# Designing a nanobody against a Sphingomonas response regulatory domain

The target was a response regulatory domain-containing protein from Sphingomonas.

Target sequence: MVLIVEDQPLHAKLFRDTLNASGFRSVTSATGLEGGLMAARIRPDLILIDVILPDMDGRTLIATLSSDQGADTVPIMAISARQDREMEESCLAAGASSFTAKPVVLAALVREARRLVGVTA

Starting nanobody, numbered sequentially along the chain: EVQLVESGGGLVQPGGSLRLSCAASGYTGILEVMGWYRQAPGKGREFVAAINSLGEAVYADSVKGRFTISRDNSKNTVYLQMNSLRAEDTAVYYCAAEESETSGGAYWGQGTQVTVSS

Modelled complex:
Amino acid sequence: MVLIVEDQPLHAKLFRDTLNASGFRSVTSATGLEGGLMAARIRPDLILIDVILPDMDGRTLIATLSSDQGADTVPIMAISARQDREMEESCLAAGASSFTAKPVVLAALVREARRLVGVTA
Amino acid sequence: EVQLVESGGGLVQPGGSLRLSCAASGYTGILEVMGWYRQAPGKGREFVAAINSLGEAVYADSVKGRFTISRDNSKNTVYLQMNSLRAEDTAVYYCAAEESETSGGAYWGQGTQVTVSS
């Protein structure tokens, strides 16, 4: 189960449908608040978080979700339109397992998702 | 302010083809994802296809193999080639677009009518 936290509906549709076509089950949340509640409810195997969310900085959500996991950390992929080193480093410091810059190459998104959940090919 | 203008709709016989265009203006950033939705009378708006700025696309199952989405980044224009049209494809087709660095919803056009009738 993959949780996608992305407020832009076409982006969310693109990510969700690509992952589902590649054998994942995925759901989307449009805000950081709903994303956090959904993560607690469904206990996903992977979380994709856009840094730019309408209600909070996505790095805040990353930090919250990373600290809530204790020893059983769920991998978090940060997605950002900003691709500078400072953004990447701040996402990783907040607890993200990887950083993906927009525009997102969909084939690479699938490969990275498989890597993060420990699924080969 | 982003504006989207659709064109190319019309009346066509079953089995025929149409090509829709949607030209964007007023954008300040990259229109990262563009796409098409449709709405038949008495039904909700249905996803048709989306394409990112890299040319990667997804399609609704109902149109796979018949419709092709494409885009011209130099003109910020998205196209929908609709082949083998059926009566159930009759709808108003809406263009939608999203910028890469904004939060909030999509921008929408006002729609173009496609009617498939013998």

All structures and outcomes here are computed predictions about the interface, and none was tested by experiment.

## The three binding loops

The first variant combined E32D, T102R and A106S, and it was expected to be a stronger binder than the starting nanobody. In CDR1, E32 had rested against target H11 and P103. The shorter aspartate kept both contacts and added a hydrogen bond to H11, suggesting a better placed carboxylate. In CDR3, R102 preserved a backbone hydrogen bond to target Q8, while S106 remained peripheral. The new bond was a plausible cause, although no mutation was tested alone. This variant became the working design.

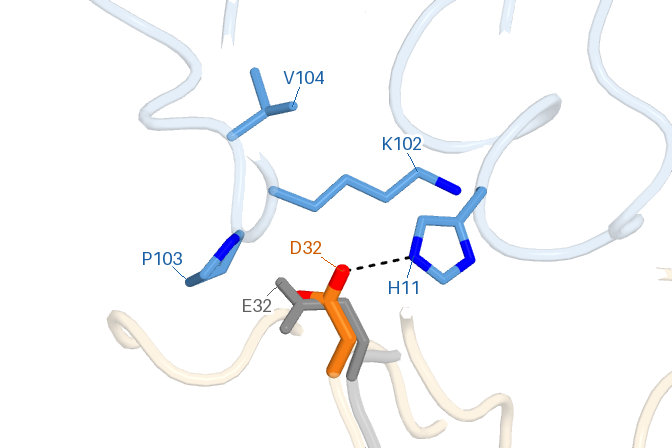
E32D beside target H11, K102, P103 and V104, with the old side chain in gray, the new one in orange and target residues in blue. Throughout, dashed lines are the polar contacts of just the one model drawn; a bond that most other predictions lack is treated as absent in the text.

Adding E56D and S100L made binding more likely, by the model. In CDR2, D56 retained a hydrogen bond to the backbone of target L106 but gave up the glutamate's contacts with V105 and A107. In CDR3, S100 had met only target K102, whereas leucine also covered A81 and P103. Elsewhere, binder L54 gained target P103 and binder V33 lost target L14. The added nonpolar packing may have outweighed the losses, and both mutations were carried forward.

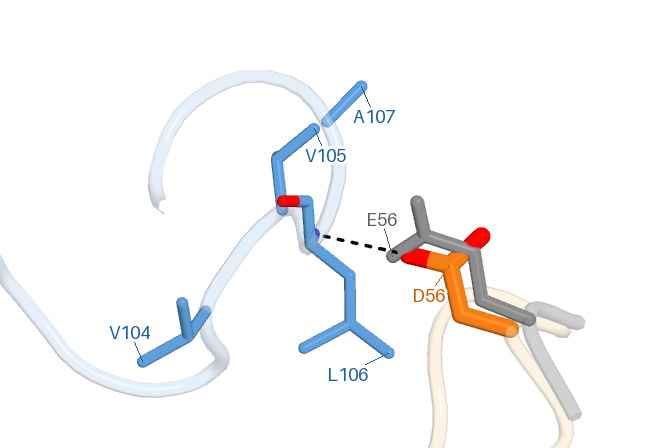
E56D near target V104, V105, L106 and A107.

With E98H and G105M in CDR3, the nanobody was predicted to be a far weaker binder. E98 had lain against target Q8, P9 and L10 and made hydrogen bonds to the H11 side chain and the backbone of L10 and H11. A carboxylate suits the exposed amide groups at the start of a helix, and histidine probably could not replace it. Methionine also added bulk where G105 had grazed target P9. The variant could not be placed reliably on the target, and it was discarded.

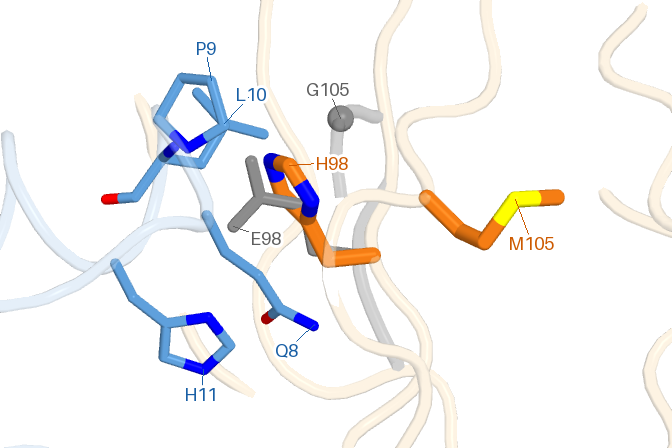
E98H and G105M with target Q8, P9, L10 and H11.

## CDR2 and the target loop around P103

A variant carrying L54W and E99T was less likely to bind, by the model. Like L54, the tryptophan lay against target P103 and V105, and it added a hydrogen bond to the P103 backbone. Binder T99 kept the backbone bond to target Q8, and binder V33 regained target L14. These contacts did not account for the decline. The working design stayed as it was.

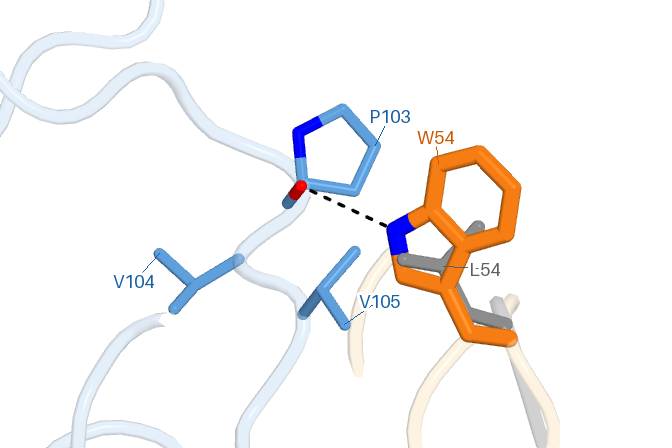
L54W beside target P103, V104 and V105.

S53K, L54G and L100Y together gave what was expected to be a much weaker binder, and none was kept. Y100 reached the same target residues as leucine, but neither K53 nor G54 held a stable contact. Since S53 had only brushed target P103, the clearest loss was the packing of L54 on target P103 and V105. Glycine presumably left this nonpolar patch uncovered, although the other mutations may have contributed.

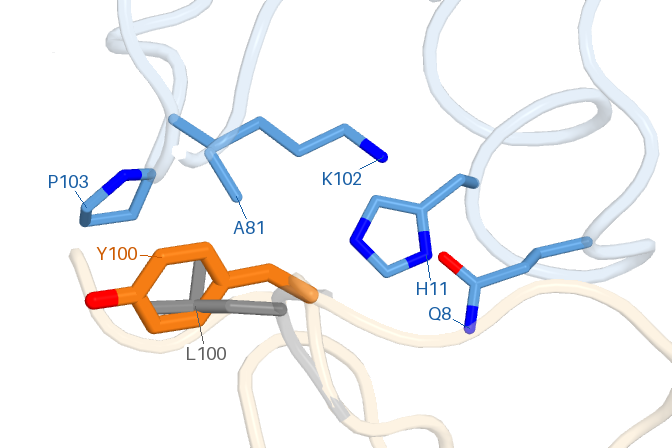
L100Y among target Q8, H11, A81, K102 and P103.

The combination of V33Y, L54E and L100P was far less likely to bind, by the model, and was set aside. No dependable structure of the complex emerged, so only the old contacts offered clues. Tyrosine may have been too large for the place V33 occupied against target L10 and H11. Glutamate brought a charge to the nonpolar site of L54, and proline could have distorted CDR3 where L100 had covered target A81, K102 and P103.

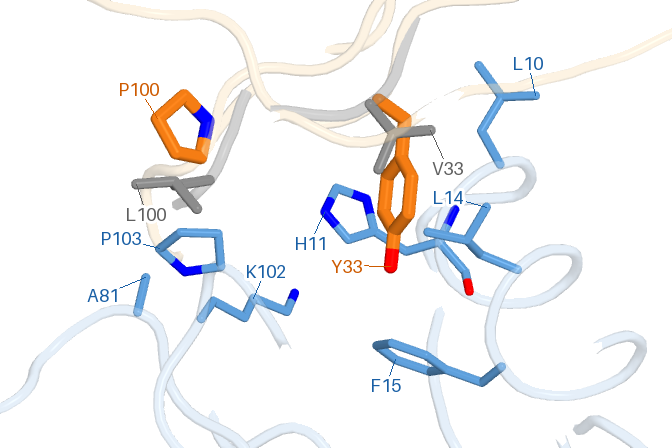
V33Y and L100P laid onto the earlier design's pose, with target L10, H11, L14, A81, K102 and P103.

## CDR3 and the rim of the interface

Predicted binding weakened with L100V and G104R. The shorter valine still touched target A81 but no longer reached K102 or P103. Binder G104 had formed a backbone hydrogen bond to target D7, which arginine lost, perhaps because the bond required a conformation easier for glycine to adopt. Either loss could have mattered, and L100 and G104 were retained.

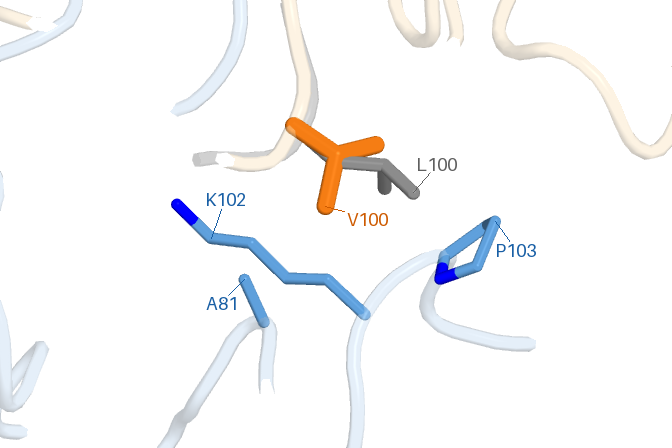
L100V facing target A81, K102 and P103.

M34R and G105F also lowered the modelled likelihood of binding and were dropped. Binder residue 34 only skirted target L10 before and after, while residue 105 exchanged a marginal contact with target P9 for one with Q8. The contacts explained little. Position 34 usually points into a nanobody's core, however, where a charge would be poorly accommodated.

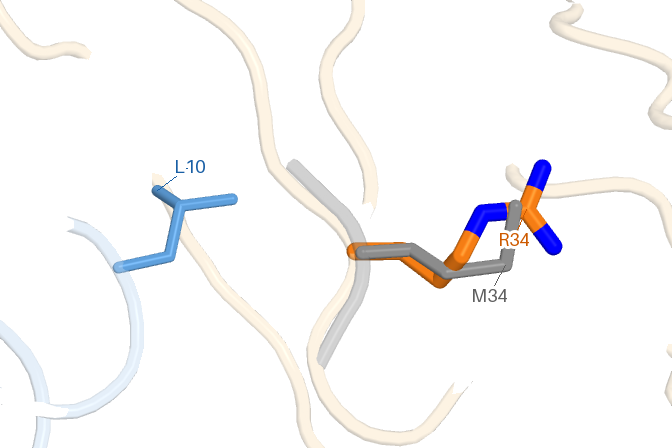
M34R near target L10.

The variant with S53W, R102Y and G105A was about as likely to bind as the working design, by the model. W53 made fuller contact with target P103 than serine had, while A105 lost the glycine's faint contact with target P9. Y102 kept the hydrogen bond to target Q8, which used the binder's backbone and so could survive a change of side chain. The mutations may have been neutral or may have offset one another; none was adopted.

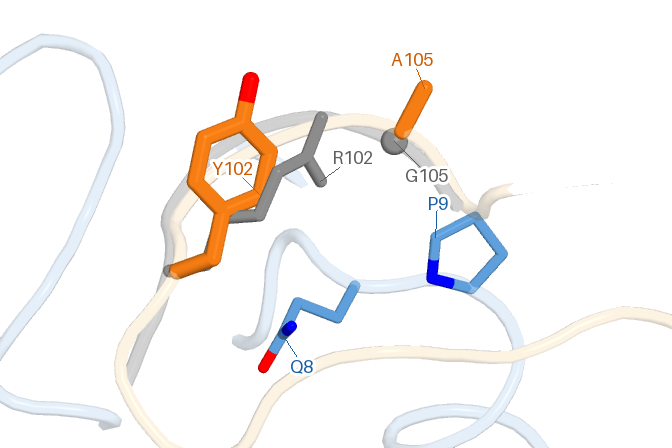
R102Y and G105A beside target Q8 and P9.

## CDR1 and the target helix at H11

Introducing D32F, G35W and E99L produced a far weaker predicted binder, with no well-defined position on the target. Phenylalanine could not reproduce the hydrogen bond from D32 to target H11, and tryptophan may have caused crowding where G35 had approached target L10. E99 had bonded to target Q8 through its backbone, making its replacement a less obvious cause. All three mutations were rejected.

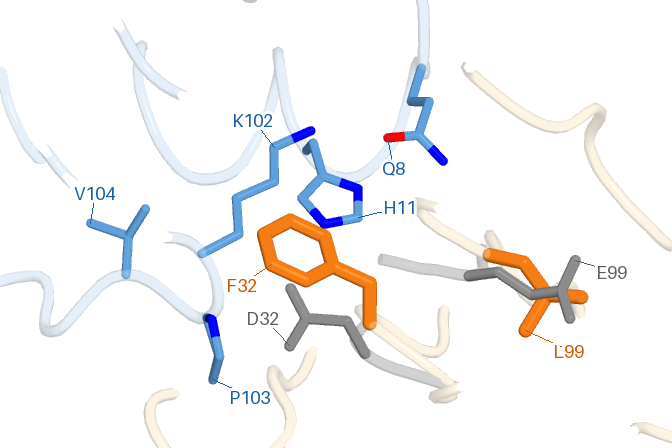
D32F and E99L superimposed on the earlier design's pose, with target Q8, H11, K102, P103 and V104.

D32R paired with E101P likewise made binding much less likely, by the model, and neither was kept. The complex was too uncertain for its contacts to be interpreted. A long, positive arginine may have fitted poorly where the short acid had met target H11 and P103. Proline, replacing a glutamate that rested on target A81, could also have strained CDR3.

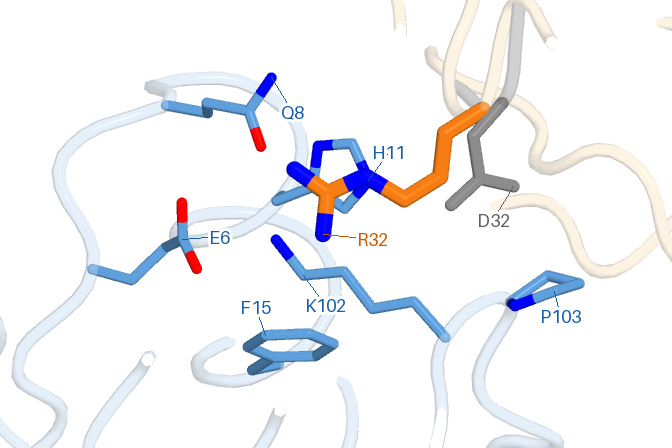
D32R laid onto the earlier design's pose, among target E6, Q8, H11, F15, K102 and P103.

A variant bearing D32V, E98L and S103W was expected to bind far more weakly. It too lacked a reliable bound arrangement and was abandoned. Valine and leucine removed the carboxylates that had bonded to target H11, plausibly leaving polar groups at the start of the helix without partners. Tryptophan also required much more room than S103, which had skimmed target D7, I52, L53 and P54.

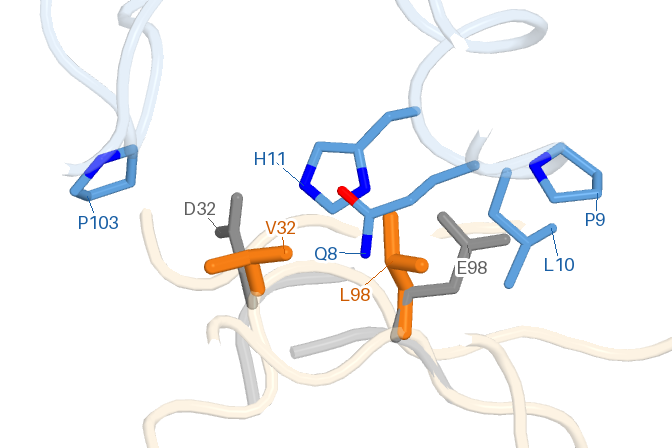
E98L and D32V overlaid on the earlier design's pose, with target Q8, P9, L10, H11 and P103.

## The CDR2 and CDR3 flanks

Three CDR2 mutations, S53V, D56G and A57T, yielded a stronger expected binder. V53 settled against target P103, which serine had scarcely reached, pairing a small hydrophobic side chain with the proline ring. G56 surrendered the aspartate's packing and hydrogen bond with target L106, and T57 gained only a glancing contact there. The bond was evidently dispensable in this combination. Better packing or greater backbone freedom might have explained the gain, and all three mutations entered the working design.

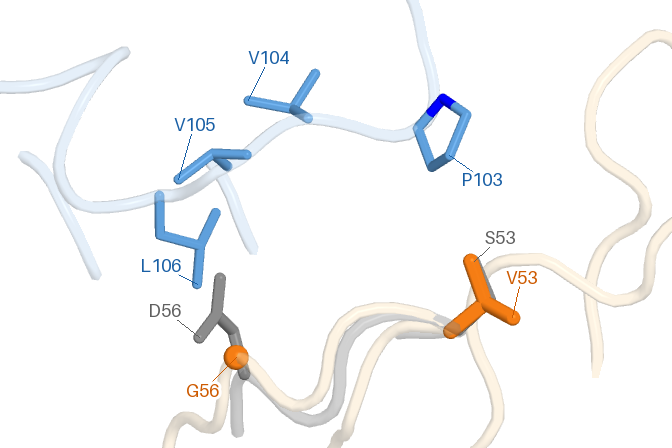
D56G and S53V along target P103, V104, V105 and L106.

After V58M, R102H and S103K, the model rated binding as less likely. V58 had lain against L14 and D17 on the target helix; methionine shifted to D17 and T18, while binder V33 picked up target L14. In CDR3, H102 lost the backbone bond to target Q8, and K103 lost a hydrogen bond that S103 by then made to target D7. The thinner polar network was a plausible cause, and the variant was not retained.

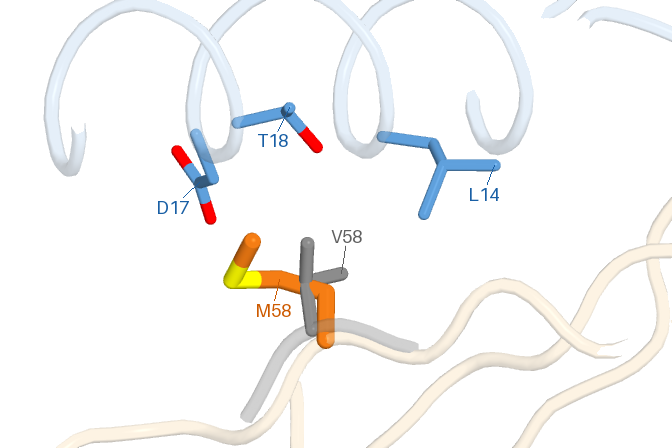
V58M against target L14, D17 and T18.

The aromatic mutations T57F, L100F and S106Y were together expected to weaken binding. F57 stayed peripheral, and F100 kept target A81 and K102 but lost P103. Y106 gained packing against target Q8 and P9, binder A96 reached target L10, and a backbone bond to target Q8 moved from binder R102 to G105. The larger rings thus appeared to rearrange CDR3 without improving its fit. The working design was unchanged.

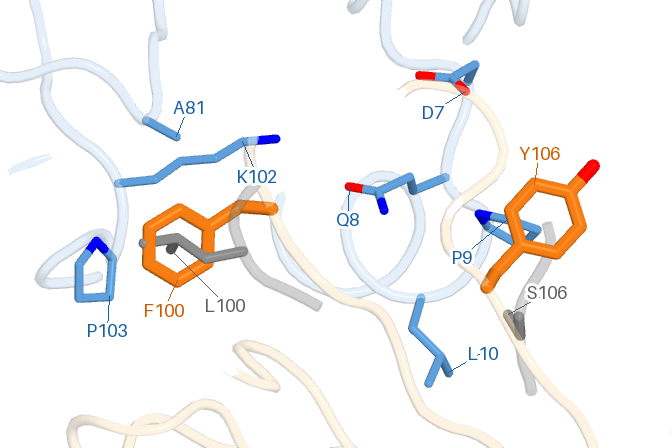
L100F and S106Y with target Q8, P9, L10, A81, K102 and P103.

N52Q with E101F left the nanobody far less likely to bind, by the model. Yet Q52 preserved the asparagine's contact with target L14 and its hydrogen bond to the V104 backbone, and it also reached target L106. F101 rested on target A81 as glutamate had. The contacts gave no clear reason for so large a decline, and neither mutation was carried forward.

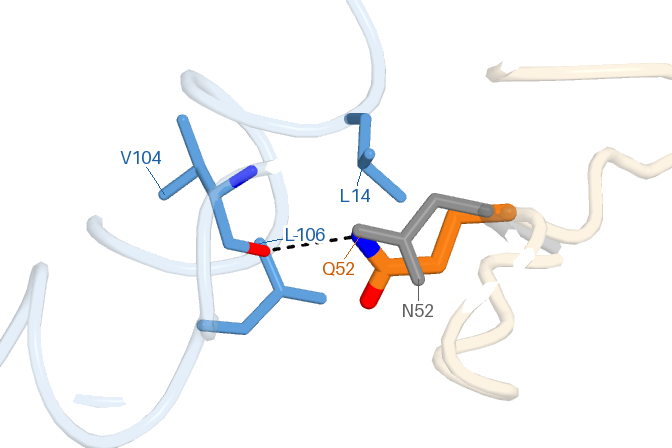
N52Q beside target L14, V104 and L106.

## The interface as a whole

The best design carried E32D, S53V, E56G (by way of aspartate), A57T, S100L, T102R and A106S. It was expected to be a far stronger binder than the starting nanobody, and its interface was predicted with confidence.

Final sequence: EVQLVESGGGLVQPGGSLRLSCAASGYTGILDVMGWYRQAPGKGREFVAAINVLGGTVYADSVKGRFTISRDNSKNTVYLQMNSLRAEDTAVYYCAAEELERSGGSYWGQGTQVTVSS

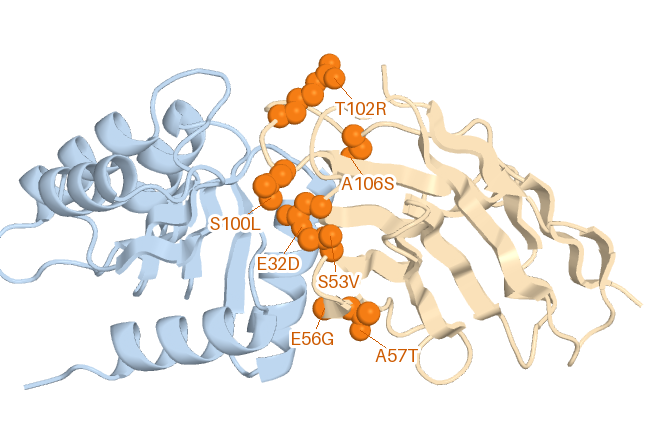
The final complex, with the target in pale blue, the binder in pale orange and side chains that differ from the start as orange spheres.

At the start of the target helix, the predictions favored acidic binder residues: D32 bonded to target H11, and E98 to H11 and the adjoining backbone. Binder V33, Y37 and F47 supplied hydrophobic packing around target L10. Every variant that replaced D32 or E98 fared far worse in the model, although each also carried other mutations.

Around target P103, the predictions favored moderately sized aliphatic side chains, namely binder V53, L54 and L100, with N52 bonding to the target backbone nearby. Target D7 and Q8 were engaged by binder S103 and the CDR3 backbone at positions 99, 102 and 104, so loop shape probably mattered there. The combinations to avoid, by the model, were those that replaced either leucine, introduced proline into CDR3, enlarged S103 or G104, or paired N52Q with E101F. Larger side chains sometimes added contacts, but added contacts alone did not ensure a stronger predicted binder.